Student: The target is peptide deformylase from the Cyanobacteriota/Melainabacteria group. Its site consists of an exposed strand edge with neighbouring loops and a helix.

Target sequence: MSLLKILTFPHPILRKKCRSIKKVDSNIKKLIDNMIETMHAAPGVGLAAPQIGENIRLIVIDIGQGAFALVNPKIVKKNKTLQTFEEGCLCLPGIVAPVERSSAVTVKGLDKNGHPITIEAEGFLATVIQHETDHLEGIVFIDKVKDKTLIREVSKKEEEGKNKFI

Starting minibinder: QLFDFPDEVRYAKGHEPLDIMKVSGEDPNVEILYKIFEEDGKKVRLIFRGTRDKNGKWTYEKIDEKVISQ

The predicted pose of the binder on its target:
Amino acid sequence: MSLLKILTFPHPILRKKCRSIKKVDSNIKKLIDNMIETMHAAPGVGLAAPQIGENIRLIVIDIGQGAFALVNPKIVKKNKTLQTFEEGCLCLPGIVAPVERSSAVTVKGLDKNGHPITIEAEGFLATVIQHETDHLEGIVFIDKVKDKTLIREVSKKEEEGKNKFI
Amino acid sequence: QLFDFPDEVRYAKGHEPLDIMKVSGEDPNVEILYKIFEEDGKKVRLIFRGTRDKNGKWTYEKIDEKVISQ
């Protein structure tokens, strides 16, 4: 099983709106497995299909609770309480910024077997879900930074700490 | 706060969790809770199964606890 190539800016797919997946078939299941392996090897806690060259609504996430996939994810609820995390992205290597997002979300979609699933998330997972679903709309984390002067290069200390990318 | 769990479920380690994930499928009376806590420099994942009875009351049972890598 080979790792997938992660695409970086300015690759045009990263700005496209992704198409819905009609069916979770054997090809989609295999792609999910490859995306999870690629995410783990990067390393990252999230990966969206456009980052590996597929213009489809598919994300994978693993923040330590176990890897999972969401097919056709849709955030149906965001709470009003905000939280801020320092975010980075595999498609924008070497830069990070603080991003303000909802502290909790409800997302619906299909699981890896094509069955309906609802996830309600609080904390860092909520940020990761919002970050990854933004990719499916051609939105990247730097678009969500309120104060653009806070976008910075990753320091040498952070590189040595091997921070995981969202 | 998005979740209305009993305190003994939310604060199962005596403090706020780092992360909460609640997963529901097609059965509206069953849900799975994943919680990540930090203890002694390590992350611990707790898993609970929630079930709702005919009166709408939720009960939660811890079904797994595991130290996970940082």

How do they meet?

Tutor: The binder's first strand pairs with the backbone of target Thr118, Glu120 and Glu122, while nearby side chains cover the target's Ile63 to Gln65 loop. All structures and binding effects here are predicted, not measured. Each variant is compared with the baseline, the best design so far.

Student: What about F3W with I20V? Binder Phe3 rests on target Glu120, Ala121 and Glu122, and binder Ile20 pairs its backbone with Glu122.

Tutor: This variant is a poorer predicted binder. It has no reliable docked position. Tryptophan may be too bulky for that loop's site, but the changes aren't separated.

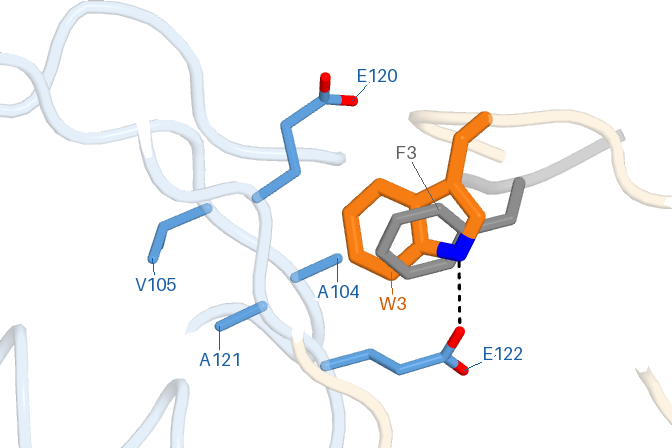
F3W beside target Ala104 and Glu120 to Glu122, with the old side chain gray, the new one orange and target residues blue. Only one of the repeated predictions is pictured each time, with dashes for its possible hydrogen bonds; the discussion ignores those that don't recur across predictions.

Student: And R10G with I68F? The binder's helical Arg10 forms a salt bridge with target Glu122, and its loop residue Ile68 touches target Gly64.

Tutor: That gives a much poorer predicted binder, whose placement is uncertain. Glycine removes the charge and tends to loosen helices, either of which could contribute.

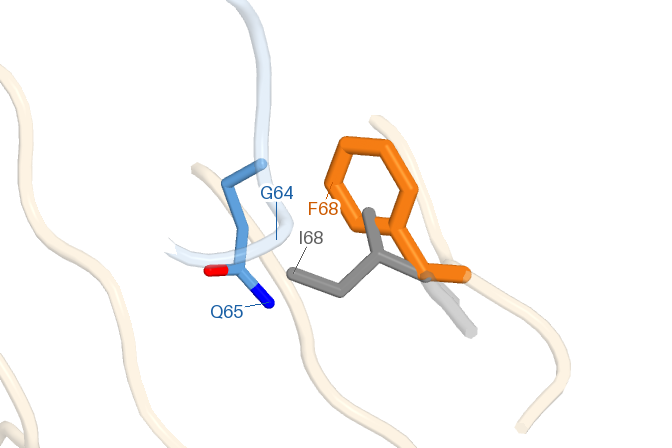
I68F near target Gly64 and Gln65.

Student: V23L and S24N alter the first strand, where binder Val23 contacts target Ile117 and binder Ser24 pairs with target Thr118. What happens?

Tutor: The result is a far poorer predicted binder, without a dependable pose. Asparagine is a weak strand former, so it may unsettle the pairing; leucine may also fit less well.

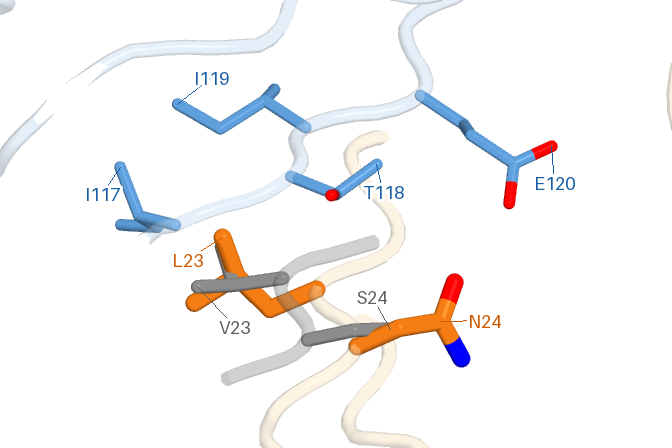
V23L and S24N along target Ile117 to Glu120.

Student: How about R10N with L18S? Binder Arg10 bridges to target Glu122, while binder Leu18 only grazes target Gly123 and Phe124.

Tutor: It is a much poorer predicted binder and cannot be placed with confidence. Both replacements of Arg10 remove its positive charge, suggesting the salt bridge matters, though neither comes alone.

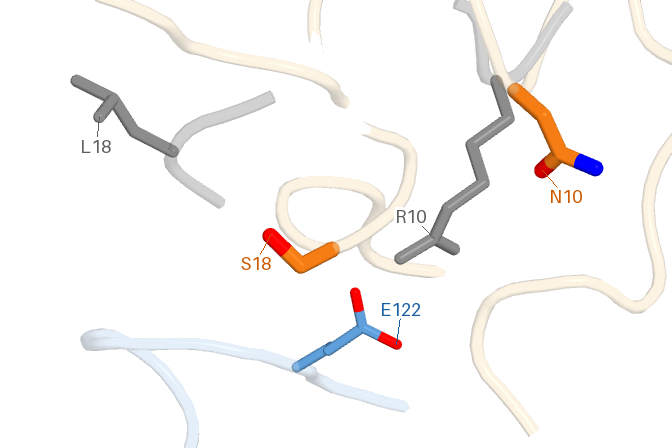
L18S and R10N overlaid on the baseline pose, with target Glu122.

Student: What of M21D with S24M? Binder Met21 nestles among target Gln65, Phe68, Ile119 and Leu125, and binder Ser24 bonds to the backbone of target Thr118.

Tutor: These make a far poorer predicted binder. No trustworthy arrangement emerges, but burying aspartate's charge in a mostly hydrophobic patch would probably be costly.

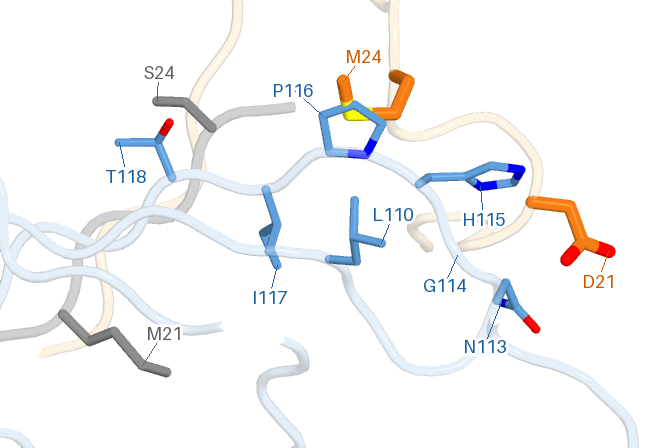
M21D and S24M overlaid on the baseline pose, with target His115 to Thr118.

Student: And I20V with K35L? Binder Ile20 pairs with and lies against target Glu122. Binder Lys35, on the second strand, has no consistent target contact.

Tutor: This is a much better predicted binder, and both changes enter the baseline. Val20 keeps the same contacts, Leu35 stays off the interface, and binder Leu2 gains contact with target Glu122. That hardly explains so large a gain. The changes may steady the binder's own sheet, but neither can be credited alone.

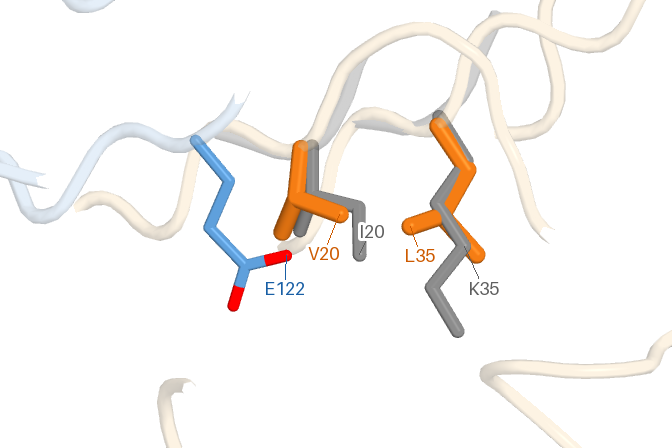
I20V and K35L, with target Glu122.

Student: From that baseline, what do L18T and M21S do? Binder Leu18 skims target Glu122 to Phe124, and binder Met21 occupies the hydrophobic patch.

Tutor: They yield a poorer predicted binder. Thr18 makes no lasting contact. Ser21 hydrogen-bonds to target Gln65 and touches Ala121, but gives up Phe68, Ile119 and Leu125. Binder Val23 picks up target Ile119, while binder Leu2, Phe3 and Val20 lose some packing. Serine is probably too short to fill the patch.

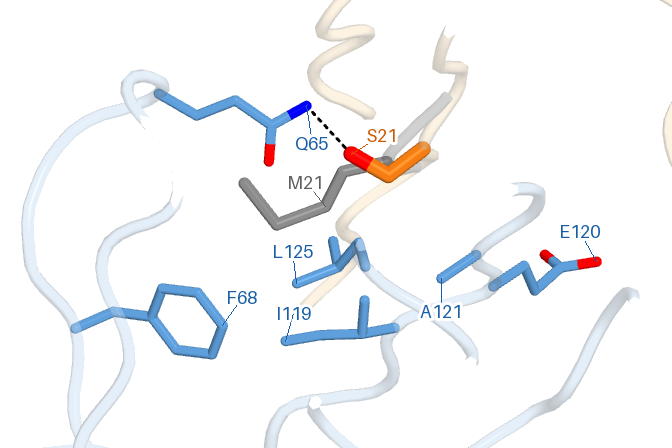
M21S among target Gln65, Phe68, Ile119, Ala121 and Leu125.

Student: What about M21E with I36T? Binder Met21 covers that patch, and binder Ile36 lies across target Ile63, Gly64 and Gln65.

Tutor: The variant is a much poorer predicted binder, with no settled pose. Making both side chains more polar plausibly weakens the packing in this area.

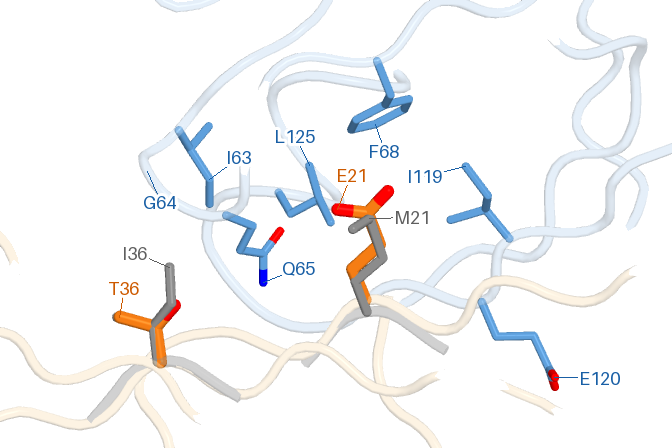
M21E and I36T overlaid on the baseline pose, near target Ile63 to Gln65, Phe68 and Leu125.

Student: And D19N with R45Q? Binder Asp19 touches target Ile63 and hydrogen-bonds to the backbone of Phe124 and Leu125. Binder Arg45, on the third strand, lies against target Gln65 and bonds to its backbone.

Tutor: A far poorer predicted binder results. Asn19 keeps the hydrogen bonds but leaves target Ile63, and Gln45 bonds to target Gln65, though no longer to its backbone. Binder Leu2 and Phe3 also lose contacts. Aspartate's charge may suit the backbone amides at the start of the target helix better than a neutral group does.

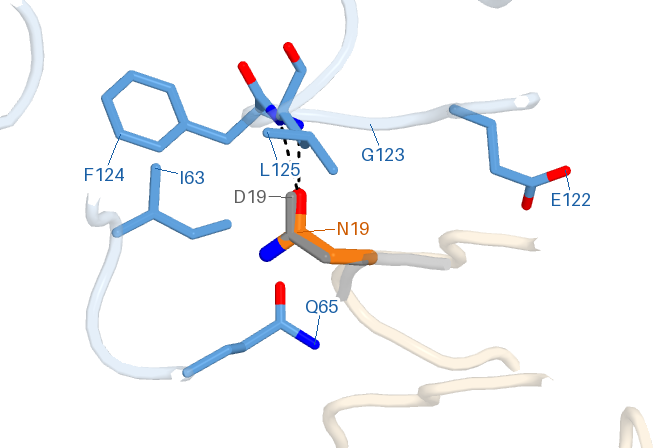
D19N beside target Ile63, Phe124 and Leu125.

Student: How do M21K and K22Y fare? Beside binder Met21 in its patch, binder Lys22 makes both backbone pairing and a salt bridge with target Glu120.

Tutor: They give a much poorer predicted binder whose position is unresolved. Lysine brings charge to the hydrophobic patch and tyrosine cannot form the salt bridge, so either could hurt.

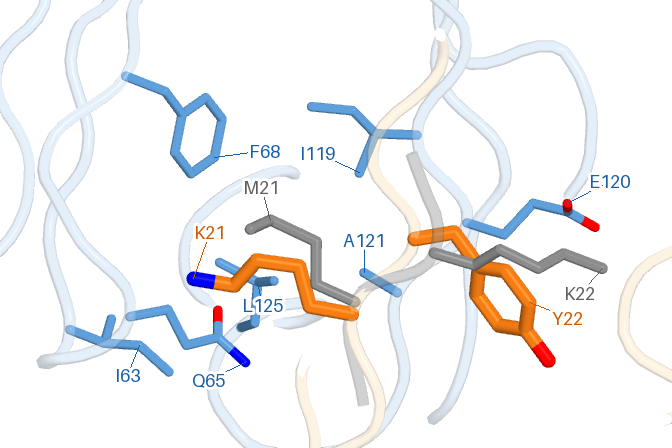
M21K and K22Y overlaid on the baseline pose, near target Phe68, Ile119, Glu120 and Leu125.

Student: What about L18K with E26V? Binder Leu18 brushes target Glu122 to Phe124, and the binder's loop residue Glu26 rests on target Pro116.

Tutor: That is a far poorer predicted binder. Lys18 still grazes target Gly123 and Phe124, and Val26 still meets Pro116, so the contacts don't explain it.

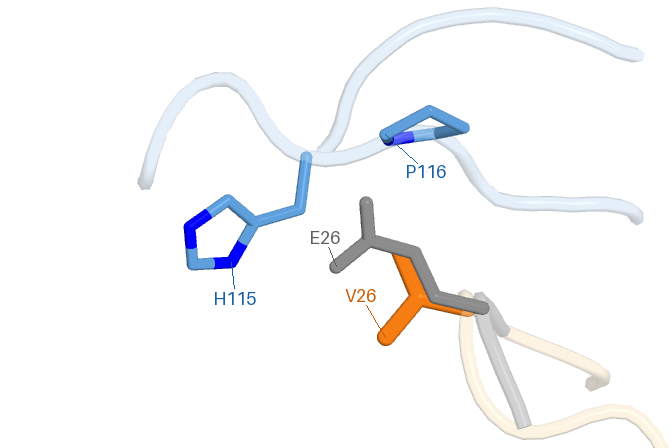
E26V beside target His115 and Pro116.

Student: And V23Y with I68Y? Binder Val23 sits against target Ile117, and binder Ile68 against target Gly64.

Tutor: The pair makes a much poorer predicted binder. Tyr23 reaches target Ile119 as well as Ile117, but Tyr68 scarcely meets Gly64. Binder Met21 loses target Gln65, and binder Leu2 and Phe3 lose interactions with target Glu122. The larger rings may shift the binder out of its fit.

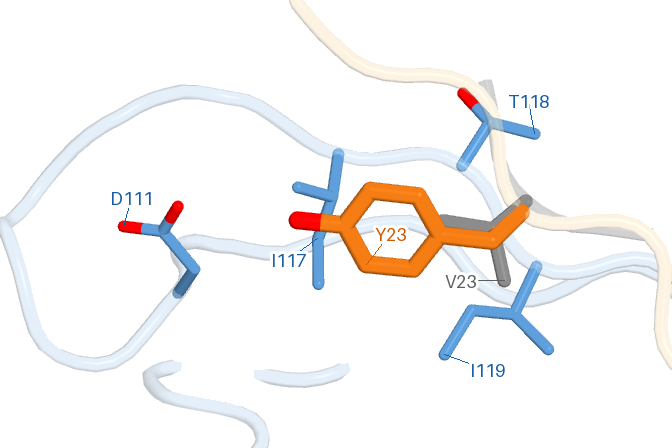
V23Y near target Ile117, Thr118 and Ile119.

Student: What follows from L2D with M21W? Binder Leu2 contacts target Ala104 and Glu122, and binder Met21 lies in the patch that includes target Phe68.

Tutor: This variant is a far poorer predicted binder. Asp2 instead hydrogen-bonds to target Asn79 and Ser103. Trp21 adds target Ile63 and Ala121 but loses Phe68, while binder Tyr34 and Ile36 lose packing on the target's Gln65 loop. Tryptophan may crowd out its neighbours.

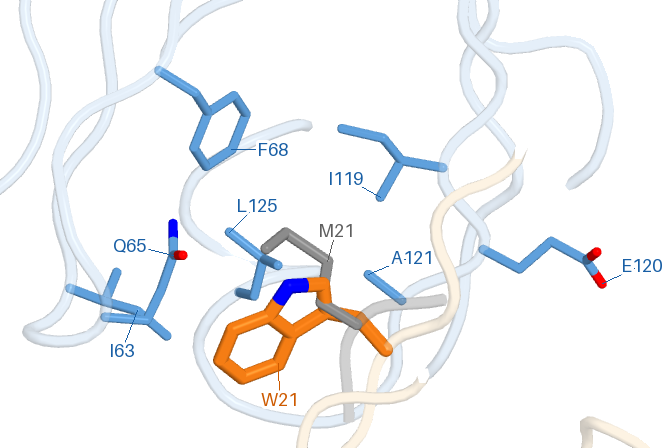
M21W among target Ile63, Gln65, Phe68, Ile119 and Leu125.

Student: How about F3M with D19H? In this baseline, binder Phe3 covers target Ala104 and Glu120 to Glu122, with a backbone hydrogen bond to Glu122. Binder Asp19 bonds to target Phe124 and Leu125.

Tutor: It is a poorer predicted binder. Met3 loses target Ala104 and the hydrogen bond. His19 touches target Ile63 and Phe124 without bonding to the helix, and binder Leu2 and Ile36 shed some packing. The missing hydrogen bonds are a plausible cause.

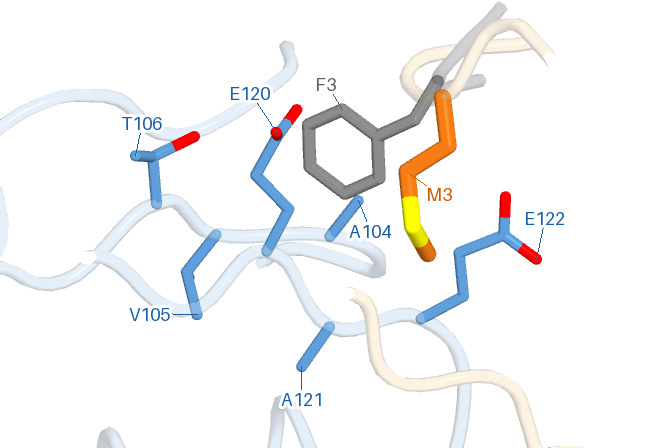
F3M beside target Ala104 and Glu120 to Glu122.

Student: And M21R with K22R? Binder Met21 fills the patch, and binder Lys22 bridges to target Glu120.

Tutor: Together they make a poorer predicted binder. Arg22 preserves lysine's interactions, and Arg21 keeps methionine's packing while adding hydrogen bonds to target Gln65. The contacts alone don't account for the decline; partly burying a charge may cost more than those bonds return.

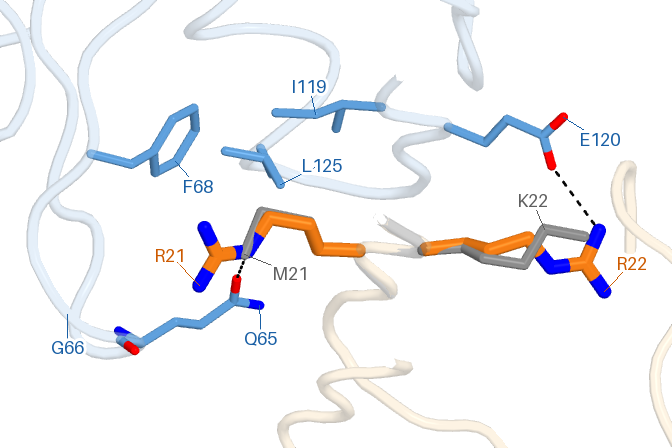
M21R and K22R with target Gln65, Phe68, Ile119, Glu120 and Leu125.

Student: What about S24Q with E26V? Binder Ser24 pairs with target Thr118, and binder Glu26 touches target Pro116.

Tutor: The outcome is a much poorer predicted binder. Gln24 retains the pairing, while Val26 only brushes Pro116, a small difference for such a drop. Both variants carrying E26V fare badly, which casts suspicion on it without isolating it.

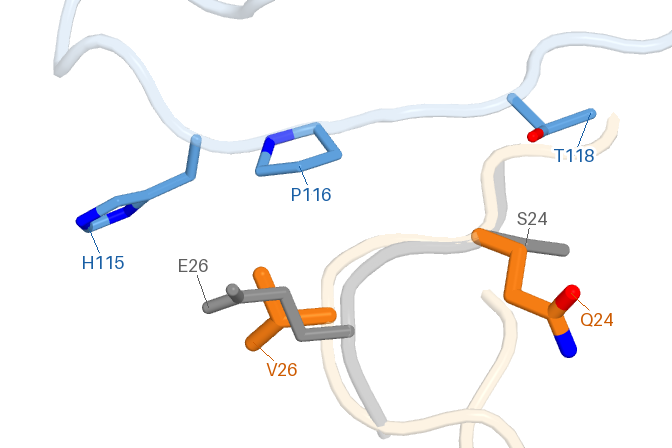
S24Q and E26V near target His115, Pro116 and Thr118.

Student: And M21F with R45H? Binder Met21 touches target Gln65, Phe68, Ile119 and Leu125, and binder Arg45 bonds to the Gln65 backbone.

Tutor: This is a far poorer predicted binder. Phe21 gains target Ala121 but misses Phe68 and Ile119. His45 lies against target Gly64 and Gln65 without the hydrogen bond, and binder Leu2 and Phe3 lose contacts. A rigid ring may be unable to follow the patch as methionine does.

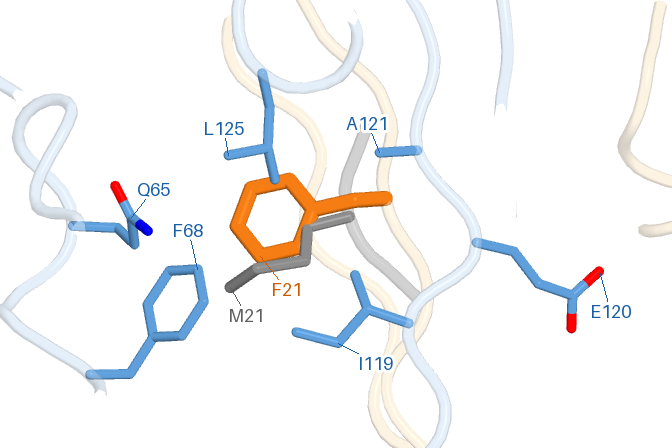
M21F among target Gln65, Phe68, Ile119, Ala121 and Leu125.

Student: What do V20R and G25F do? Binder Val20 pairs with target Glu122, and the binder's loop residue Gly25 lightly touches target Pro116.

Tutor: They produce a much poorer predicted binder. Arg20 adds a salt bridge to target Glu122, Phe25 meets target Ile117, and binder Val23 reaches target Ile119. However, binder Leu2 trades target Glu122 for Lys77 and Val105, and binder Phe3 loses target Ala104 and its bond to Glu122. The additions may displace the binder's N-terminal loop, or the other loop may need glycine's flexibility.

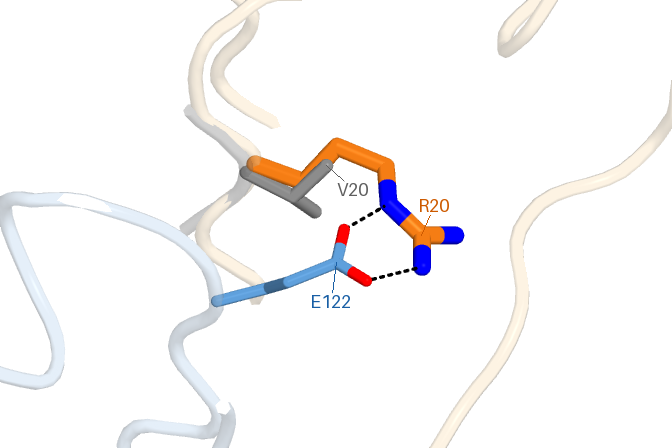
V20R beside target Glu122.

Student: How about L2P with F37Y? Binder Leu2 rests on target Ala104 and Glu122, while binder Phe37, on the second strand, makes no regular target contact.

Tutor: The variant is a better predicted binder and becomes the baseline. Pro2 keeps both contacts, Tyr37 remains off the interface, and binder Phe3 loses its backbone bond to target Glu122. The contacts don't explain the gain. Proline may stiffen the loop, or tyrosine may suit the binder's fold.

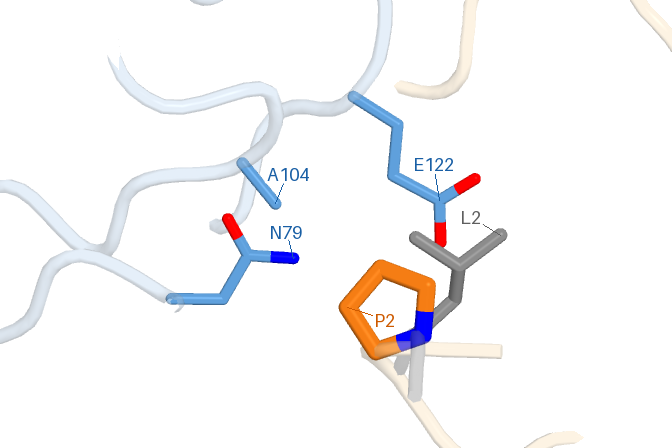
L2P near target Asn79, Ala104 and Glu122.

Student: Which design is best overall?

Tutor: The one carrying L2P, I20V, K35L and F37Y. It is a much better predicted binder than the start, with a confidently modelled interface.

Final sequence: QPFDFPDEVRYAKGHEPLDVMKVSGEDPNVEILYLIYEEDGKKVRLIFRGTRDKNGKWTYEKIDEKVISQ

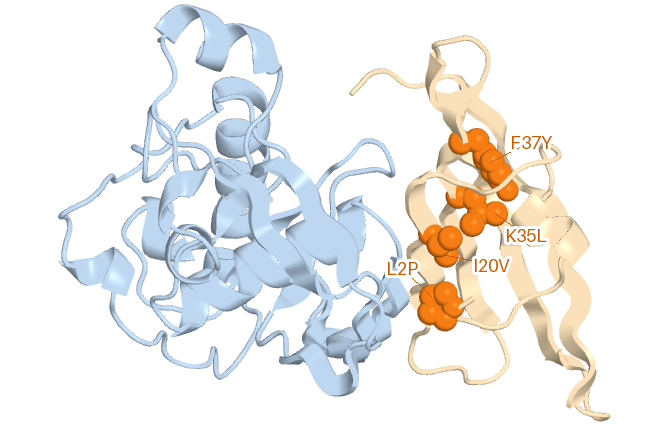
The whole final complex, with the target pale blue, the binder pale orange and side chains that differ from the start as orange spheres.

Student: So what does this target want from a binder?

Tutor: The predictions favor a strand whose Val20, Lys22 and Ser24 pair with the backbone of target Glu122, Glu120 and Thr118. They favor flexible, uncharged Met21 against target Phe68, Ile119 and Leu125, and Asp19 accepting hydrogen bonds from the target helix. Positive side chains at binder positions 10 and 22 complement the target's glutamates.

Around that core, binder Pro2 and Phe3 supply nonpolar cover near target Ala104, compact Val23 meets target Ile117, and Glu26 rests on target Pro116. Binder Tyr34, Ile36 and Ile68 pack against the target's Ile63 to Gln65 loop, where binder Arg45 adds a hydrogen bond.

The predictions disfavor charged, small or aromatic replacements for Met21, extra bulk at binder positions 23 to 25, and removal of the existing salt bridges. Since changes come in pairs, these preferences are inferences. New contacts often accompany losses elsewhere, and the favored variants keep the core's contacts while altering its margins and the sheet behind it.